Engineer: The target is a peptidase S24-like protein from Paraburkholderia, possibly one domain of it: MSIQSRYAVAVHSDDMSPRMFKGESVIFDKDEVPRANADVVIALSAGGYLIRKLVSMNEESLQVYTYTPDTTAIMPRNAVAGVYPIVQRCFCSLAELLDQLGLPEVRNG

The starting nanobody, numbered sequentially along its chain, is: QVQLQESGGGLVQAGGSLRLSCAASGNISSFDYAGWYRQAPGKEREFVAAISRGGSTVYADSVKGRFTISRDNAKNTVYLQMNSLKPEDTAVYYCASNFGIYWGQGTQVTVSS

In silico complex, binder last:
Amino acid sequence: MSIQSRYAVAVHSDDMSPRMFKGESVIFDKDEVPRANADVVIALSAGGYLIRKLVSMNEESLQVYTYTPDTTAIMPRNAVAGVYPIVQRCFCSLAELLDQLGLPEVRNG
Amino acid sequence: QVQLQESGGGLVQAGGSLRLSCAASGNISSFDYAGWYRQAPGKEREFVAAISRGGSTVYADSVKGRFTISRDNAKNTVYLQMNSLKPEDTAVYYCASNFGIYWGQGTQVTVSS
Repeated sequence: MSIQSRYAVAVHSDDMSPRMFKGESVIFDKDEVPRANADVVIALSAGGYLIRKLVSMNEESLQVYTYTPDTTAIMPRNAVAGVYPIVQRCFCSLAELLDQLGLPEVRNG
Repeated sequence: QVQLQESGGGLVQAGGSLRLSCAASGNISSFDYAGWYRQAPGKEREFVAAISRGGSTVYADSVKGRFTISRDNAKNTVYLQMNSLKPEDTAVYYCASNFGIYWGQGTQVTVSS
């Protein structure tokens, strides 16, 4: 049985700054359920991903937050393929993180 | 920082069509996802459609098959073609970037029976 549940992606926007900055990387876990107010990777049904603070979610929508701009937004559930908690932040590039972990680069978007 | 300007709203009879446009200017680095929300009187703002820079789309169930979102990346403009309009489509339609981080001022669509 595969135990690979953790994946790394780049932070490709400053909308979560100063908490996270463009060019850094994060690790998220597909097998964990995010808690309220967790930092999350949101996989989009149309492809790609967003990094947000998850304020709440229900069967119809997600309420999400960015720091820059400091705002809350609502995303419909059908735009979302998955919501995964960030379990580790790396203050380094994705290439550097994957090199340290011995993993090939994975690009999304 | 991105400025969004809607146009194309108006009055139309049920069964008719309208095409909305949303032009983006300013700091367009946050325009990877563009879309439309709408708000009818006395109701909460609801999602209508979104499109990625690459052209992939998502629609609210209530408009799927009737509305088509598209974009012209060279003009930083997003379009909403609305066909088979119904009175329940009456609302102010808002252009939004990145699922509601930045908003336009809105354009009124009124569908008469």

Where does it sit?

Analyst: On a largely nonpolar patch of strands and loops beside a short helix. Its Tyr33 meets the target's Leu44 and Ala46, while framework Tyr37 hydrogen-bonds to the target's Ile74 backbone and Phe47 rests on the target's Pro76. All structures and binding outcomes here are computed, not measured. Each step is compared with the parent, the best design so far.

Engineer: Start with Val58Asn/Tyr59Ile in CDR2. Val58 touches the target's Asn78 and Ala79, and Tyr59's backbone bonds to Asn78. Which way does predicted binding move?

Analyst: Sharply down, with no reliable pose. Losing valine's nonpolar contact may matter, but the two mutations can't be separated.

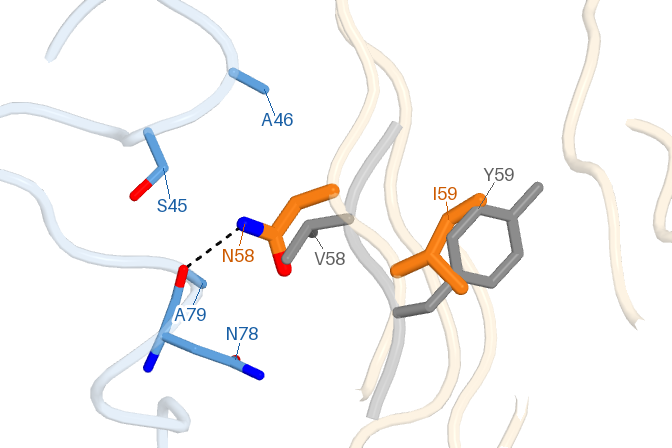
Val58Asn/Tyr59Ile near the target's Asn78 and Ala79, with old side chains gray, new ones orange and target residues blue. Dashes in these pictures mark polar contacts in a single prediction; a bond that most other predictions lack is treated as absent in the text.

Engineer: Ser56, also in CDR2, lies against the target's Ala46. Would Ser56Gly be predicted to bind weaker or stronger?

Analyst: Much stronger, so it becomes the parent. Glycine only grazes Ala46, but the binder's Tyr33 gains a bond to that residue's backbone, and its Ile101 reaches the target's Arg52 and Thr66. Removing the side chain may let the binder settle better.

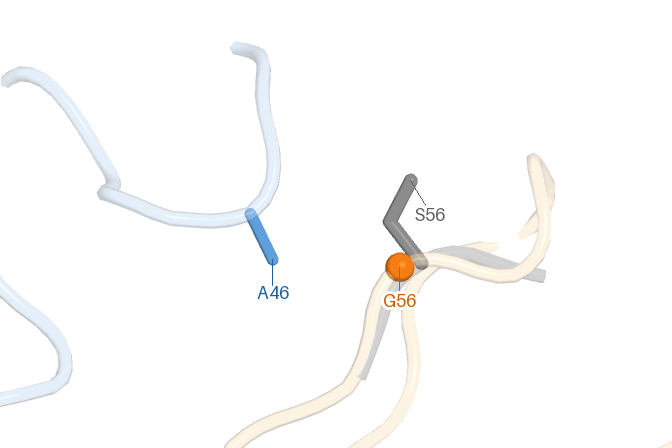
Ser56Gly beside the target's Ala46.

Engineer: Take Tyr59Asn/Asn98Leu/Gly100Leu. Tyr59 has that backbone bond; in CDR3, Asn98 brushes the target's Leu50 and Arg52, and Gly100 its Thr71 and Ala73. Bad news for binding?

Analyst: Yes, predicted binding suffers badly, and no placement is dependable. Two leucines might crowd the loop, though any of the three could be responsible.

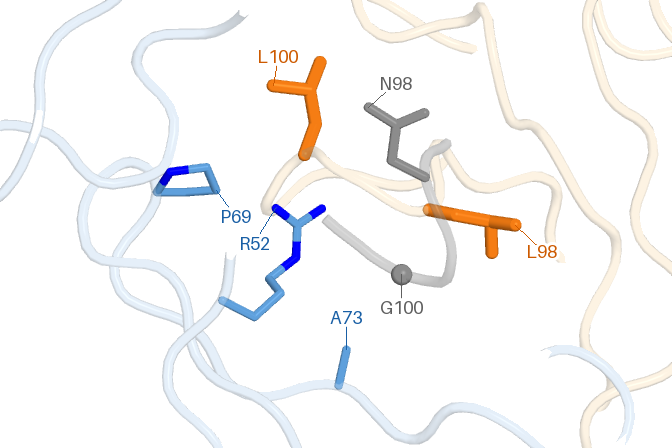
Asn98Leu/Gly100Leu, laid onto the parent's pose, near the target's Arg52, Pro69 and Ala73.

Engineer: Asn98His/Phe99Leu changes that lightly touching asparagine and a ring lying on the target's Leu44, Met75 and Ala79. In which direction does it push binding?

Analyst: Far downward in the prediction, again without a settled pose. Leucine may underfill the ring's space, or histidine may fit poorly.

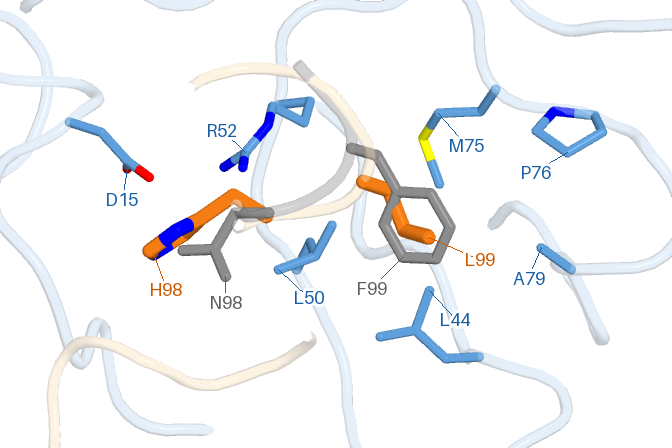
Asn98His/Phe99Leu among the target's Leu44, Leu50, Arg52 and Met75.

Engineer: Val58Ile/Asn98Asp/Ile101Ser revisits Val58 and Asn98, and replaces an isoleucine touching the target's Arg52, Thr66 and Pro69. Weaker or stronger?

Analyst: Stronger, the prediction says, and all three carry forward. The pose shifts: Ile58 adds the target's Pro76, Asp98 rests on Leu50 and makes a backbone hydrogen bond with Arg52, and Ser101 bonds to Asp15 and Arg52. The binder's framework Arg45 gains bonds to the target's Thr71 and Thr72, while its Tyr33 and Tyr59 lose theirs to Gly47 and Asn78. The new polar network plausibly outweighs those losses.

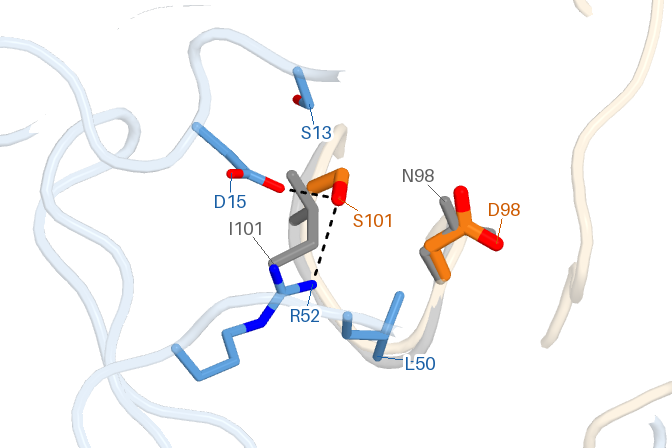
Asn98Asp/Ile101Ser near the target's Asp15, Leu50 and Arg52, with the old binder laid onto the new pose.

Engineer: Phe99 now covers the target's Leu50, Met75, Pro76 and Ala79. Is Phe99Glu bad news?

Analyst: Yes, modelled binding collapses, leaving no credible pose. Burying a charge among those nonpolar side chains is probably too costly.

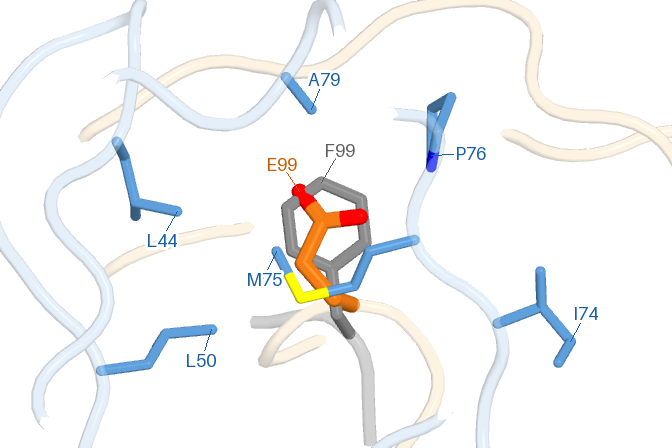
Phe99Glu amid the target's Leu50, Met75, Pro76 and Ala79.

Engineer: Consider Ser52Leu/Asp98Asn/Ser101Glu. Ser52 in CDR2 skims the target's Ala46, Asp98 contacts Leu50 and Arg52, and Ser101 bridges Asp15 and Arg52. Where does predicted binding go?

Analyst: Steeply down. Leu52 adds nothing, and Asn98 keeps the backbone bond but loses Leu50. Glu101 trades serine's bonds for one to the target's Ser13 and sits near Asp15, where like charges probably repel.

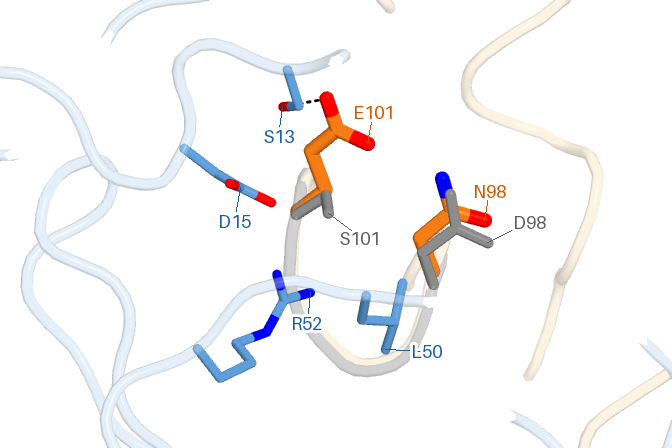
Asp98Asn/Ser101Glu near the target's Ser13, Asp15, Leu50 and Arg52.

Engineer: Ile58Thr/Ser101Glu alters that bridging serine and the isoleucine on the target's Pro76, Asn78 and Ala79. Is it expected to be weaker or stronger?

Analyst: Weaker, most likely. Thr58 bonds to Asn78 but gives up the nonpolar packing, and Glu101 again approaches the target's Asp15. Either could contribute.

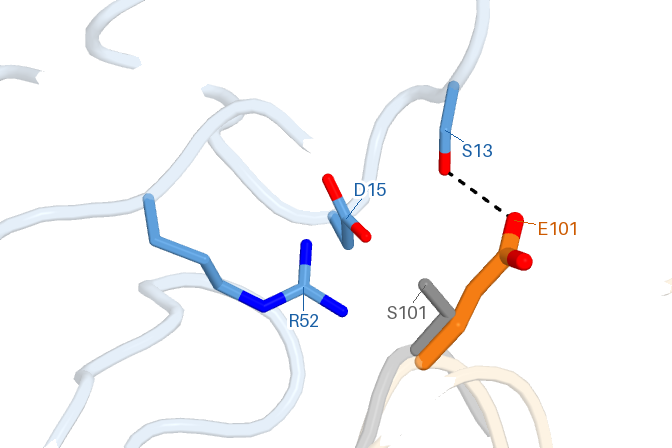
Ser101Glu beside the target's Ser13, Asp15 and Arg52.

Engineer: Ser52Gly/Phe99Tyr trims the serine near the target's Ala46 and adds a hydroxyl to the ring on its Met75 patch. Does that hurt?

Analyst: Yes, heavily, by prediction. Gly52 still hardly meets Ala46, and Tyr99 trades the target's Leu50 and Pro76 for Leu44. The pose shifts, the binder's Arg45 loses both bonds, and its Asp98 nears the target's Asp15. The hydroxyl may suit that patch poorly, though it isn't tested alone.

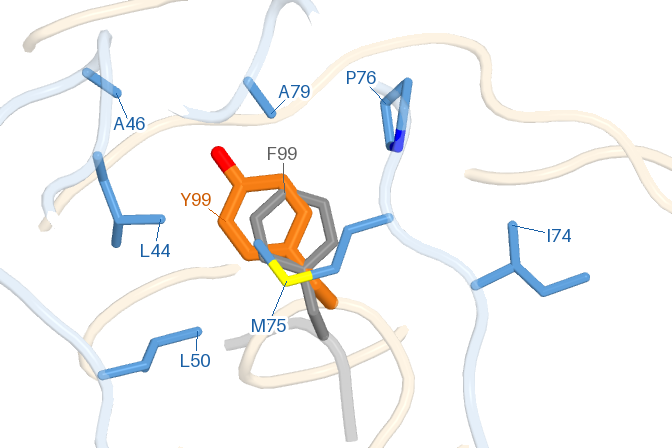
Phe99Tyr among the target's Leu44, Leu50, Met75 and Pro76.

Engineer: With Asp98Met/Gly100Gln, the aspartate starts on the target's Leu50 and Arg52, and the glycine just within reach of Arg52, Thr66 and Pro69. Up or down?

Analyst: Far down, as modelled. No trustworthy pose emerges, so contacts can't explain it.

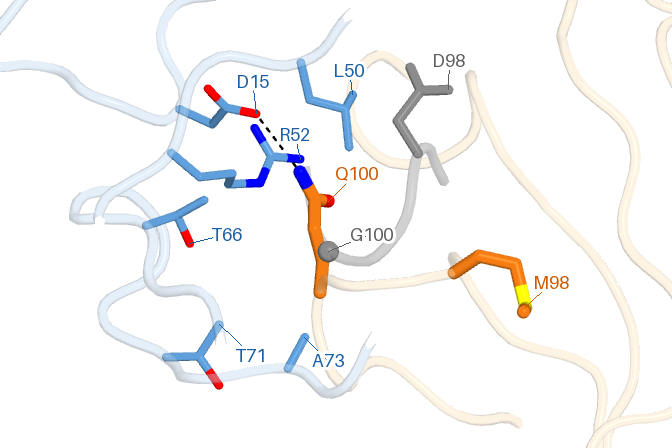
Asp98Met/Gly100Gln near the target's Leu50, Arg52 and Thr66.

Engineer: In CDR1, Asp32 touches the target's Leu44, and Ala34 has no steady contact. Would Asp32Tyr/Ala34Met bind weaker or stronger?

Analyst: It's predicted to be stronger, and becomes the parent. Tyr32 spreads over the target's Leu44, Gly47 and Gly48; glycines leave exposed backbone that can suit a flat ring. Met34 makes no lasting contact, but could help indirectly.

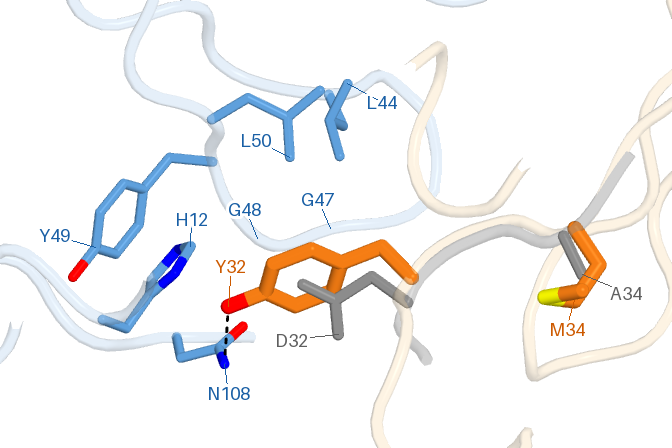
Asp32Tyr/Ala34Met near the target's Leu44, Gly47 and Gly48.

Engineer: Gly100 only brushes the target's Arg52, Thr66 and Pro69. Is Gly100Glu bad for binding?

Analyst: Yes, the predicted loss is large. Glu100 lands near the target's Asp15, suggesting repulsion. The binder's Ser101 gains a bond to the target's Thr72 backbone, but framework contacts with Thr71, Ala73 and Ile74 are lost.

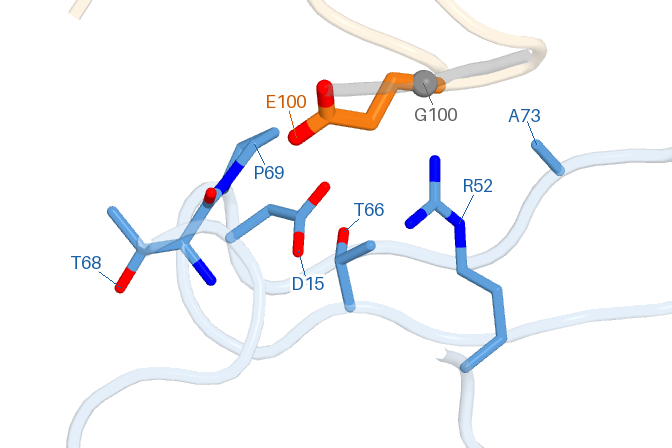
Gly100Glu near the target's Asp15, Arg52 and Thr66.

Engineer: Ser101Ile restores the original residue in place of the serine bonded to the target's Asp15 and Arg52. Which direction?

Analyst: Strongly downward, in the prediction. Isoleucine returns to the target's Arg52, Thr66 and Pro69, and the pose shifts. The binder's Tyr33 regains backbone bonds, but its Tyr32, Tyr37 and Arg45 lose contacts. This single mutation suggests that serine's hydroxyl helps hold the newer pose.

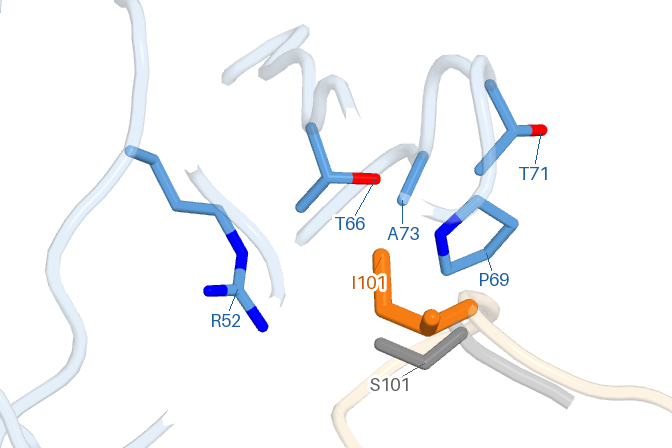
Ser101Ile near the target's Arg52, Thr66 and Pro69, with the old binder laid onto the new pose.

Engineer: Tyr33 sits on the target's Leu44 and Ala46, and Phe99 on its Met75, Pro76 and Ala79. Does Tyr33Arg/Phe99Tyr come out weaker or stronger?

Analyst: Weaker, as computed. Arg33 keeps Leu44 and bonds to the target's Gly47 backbone but loses Ala46, while Tyr99 swaps Pro76 for Leu50. The binder's Tyr32 also leaves Leu44 and Gly48, so disturbed CDR1 packing may contribute.

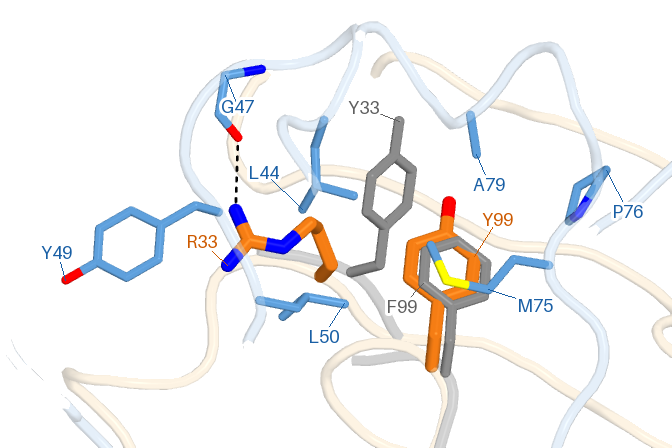
Tyr33Arg/Phe99Tyr near the target's Leu44, Gly47, Leu50 and Met75.

Engineer: Tyr33Phe/Gly100Gln changes that same tyrosine and the glycine skimming the target's Arg52, Thr66 and Pro69. Bad news?

Analyst: Yes, predicted binding falls. Phe33 keeps tyrosine's packing, and Gln100 fits against the target's Arg52 and Ala73, bonding to Thr66 and the Val64 and Thr71 backbones. However, framework Phe47 and Trp103 lose contacts, so the gain may come at their expense.

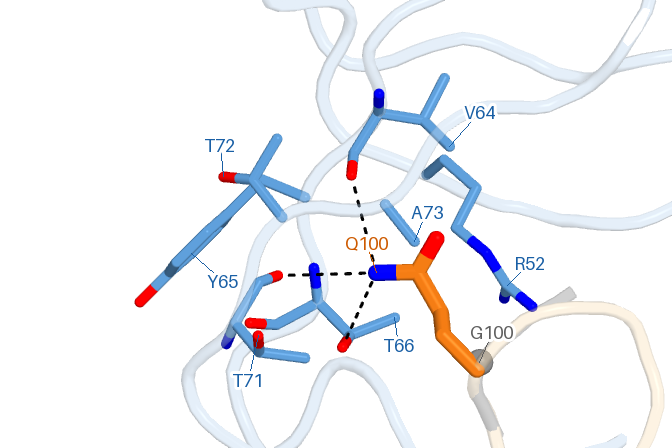
Gly100Gln among the target's Arg52, Val64, Thr66 and Thr71.

Engineer: Take Tyr32Phe/Asp98Ser/Phe99Asp. Tyr32 covers the target's Leu44, Gly47 and Gly48, Asp98 its Leu50 and Arg52, and Phe99 its Met75 patch. Where does binding head?

Analyst: Far lower in the prediction, with no convincing pose. Asp99 is the natural suspect, since glutamate there was so damaging alone.

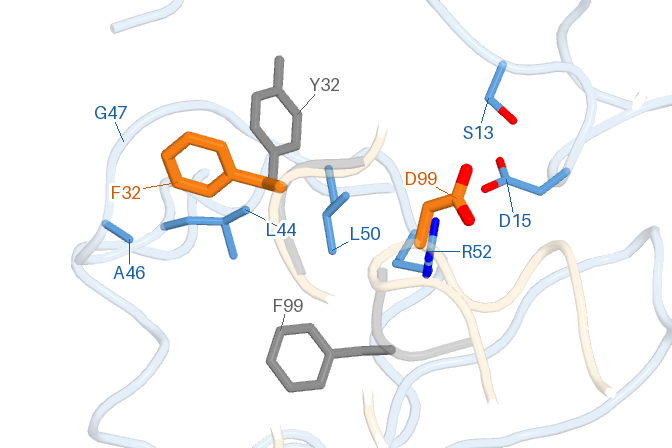
Tyr32Phe/Phe99Asp, laid onto the parent's pose, near the target's Leu44, Gly47 and Leu50.

Engineer: Which design is best overall?

Analyst: The one carrying Asp32Tyr/Ala34Met/Ser56Gly/Val58Ile/Asn98Asp/Ile101Ser, with a confidently modelled interface and far better predicted binding than the start: QVQLQESGGGLVQAGGSLRLSCAASGNISSFYYMGWYRQAPGKEREFVAAISRGGGTIYADSVKGRFTISRDNAKNTVYLQMNSLKPEDTAVYYCASDFGSYWGQGTQVTVSS

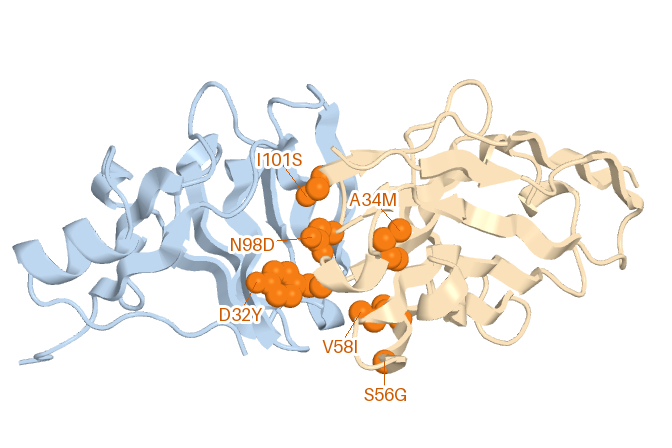
The final complex, with the target pale blue, the binder pale orange and side chains that differ from the start as orange spheres.

Engineer: So what does this target want from a binder?

Analyst: The predictions favor nonpolar coverage beside a small polar anchor. That means aromatic rings at binder positions 32 and 33 over the target's Leu44, phenylalanine at 99 on Met75, Pro76 and Ala79, and isoleucine at 58 alongside. Serine at 101 links the target's Asp15 and Arg52, with aspartate at 98 nearby, and glycine is favored at 56 and 100. Framework Tyr37, Arg45, Phe47 and Trp103 hold the target's stretch from Pro69 to Pro76.

The clearest support, from single mutations, is for Gly56, Phe99, Gly100 and Ser101; the other choices are less certain. The predictions argue against acids at 99, glutamate at 100 or 101 near the target's Asp15, and new contacts that cost the framework its own.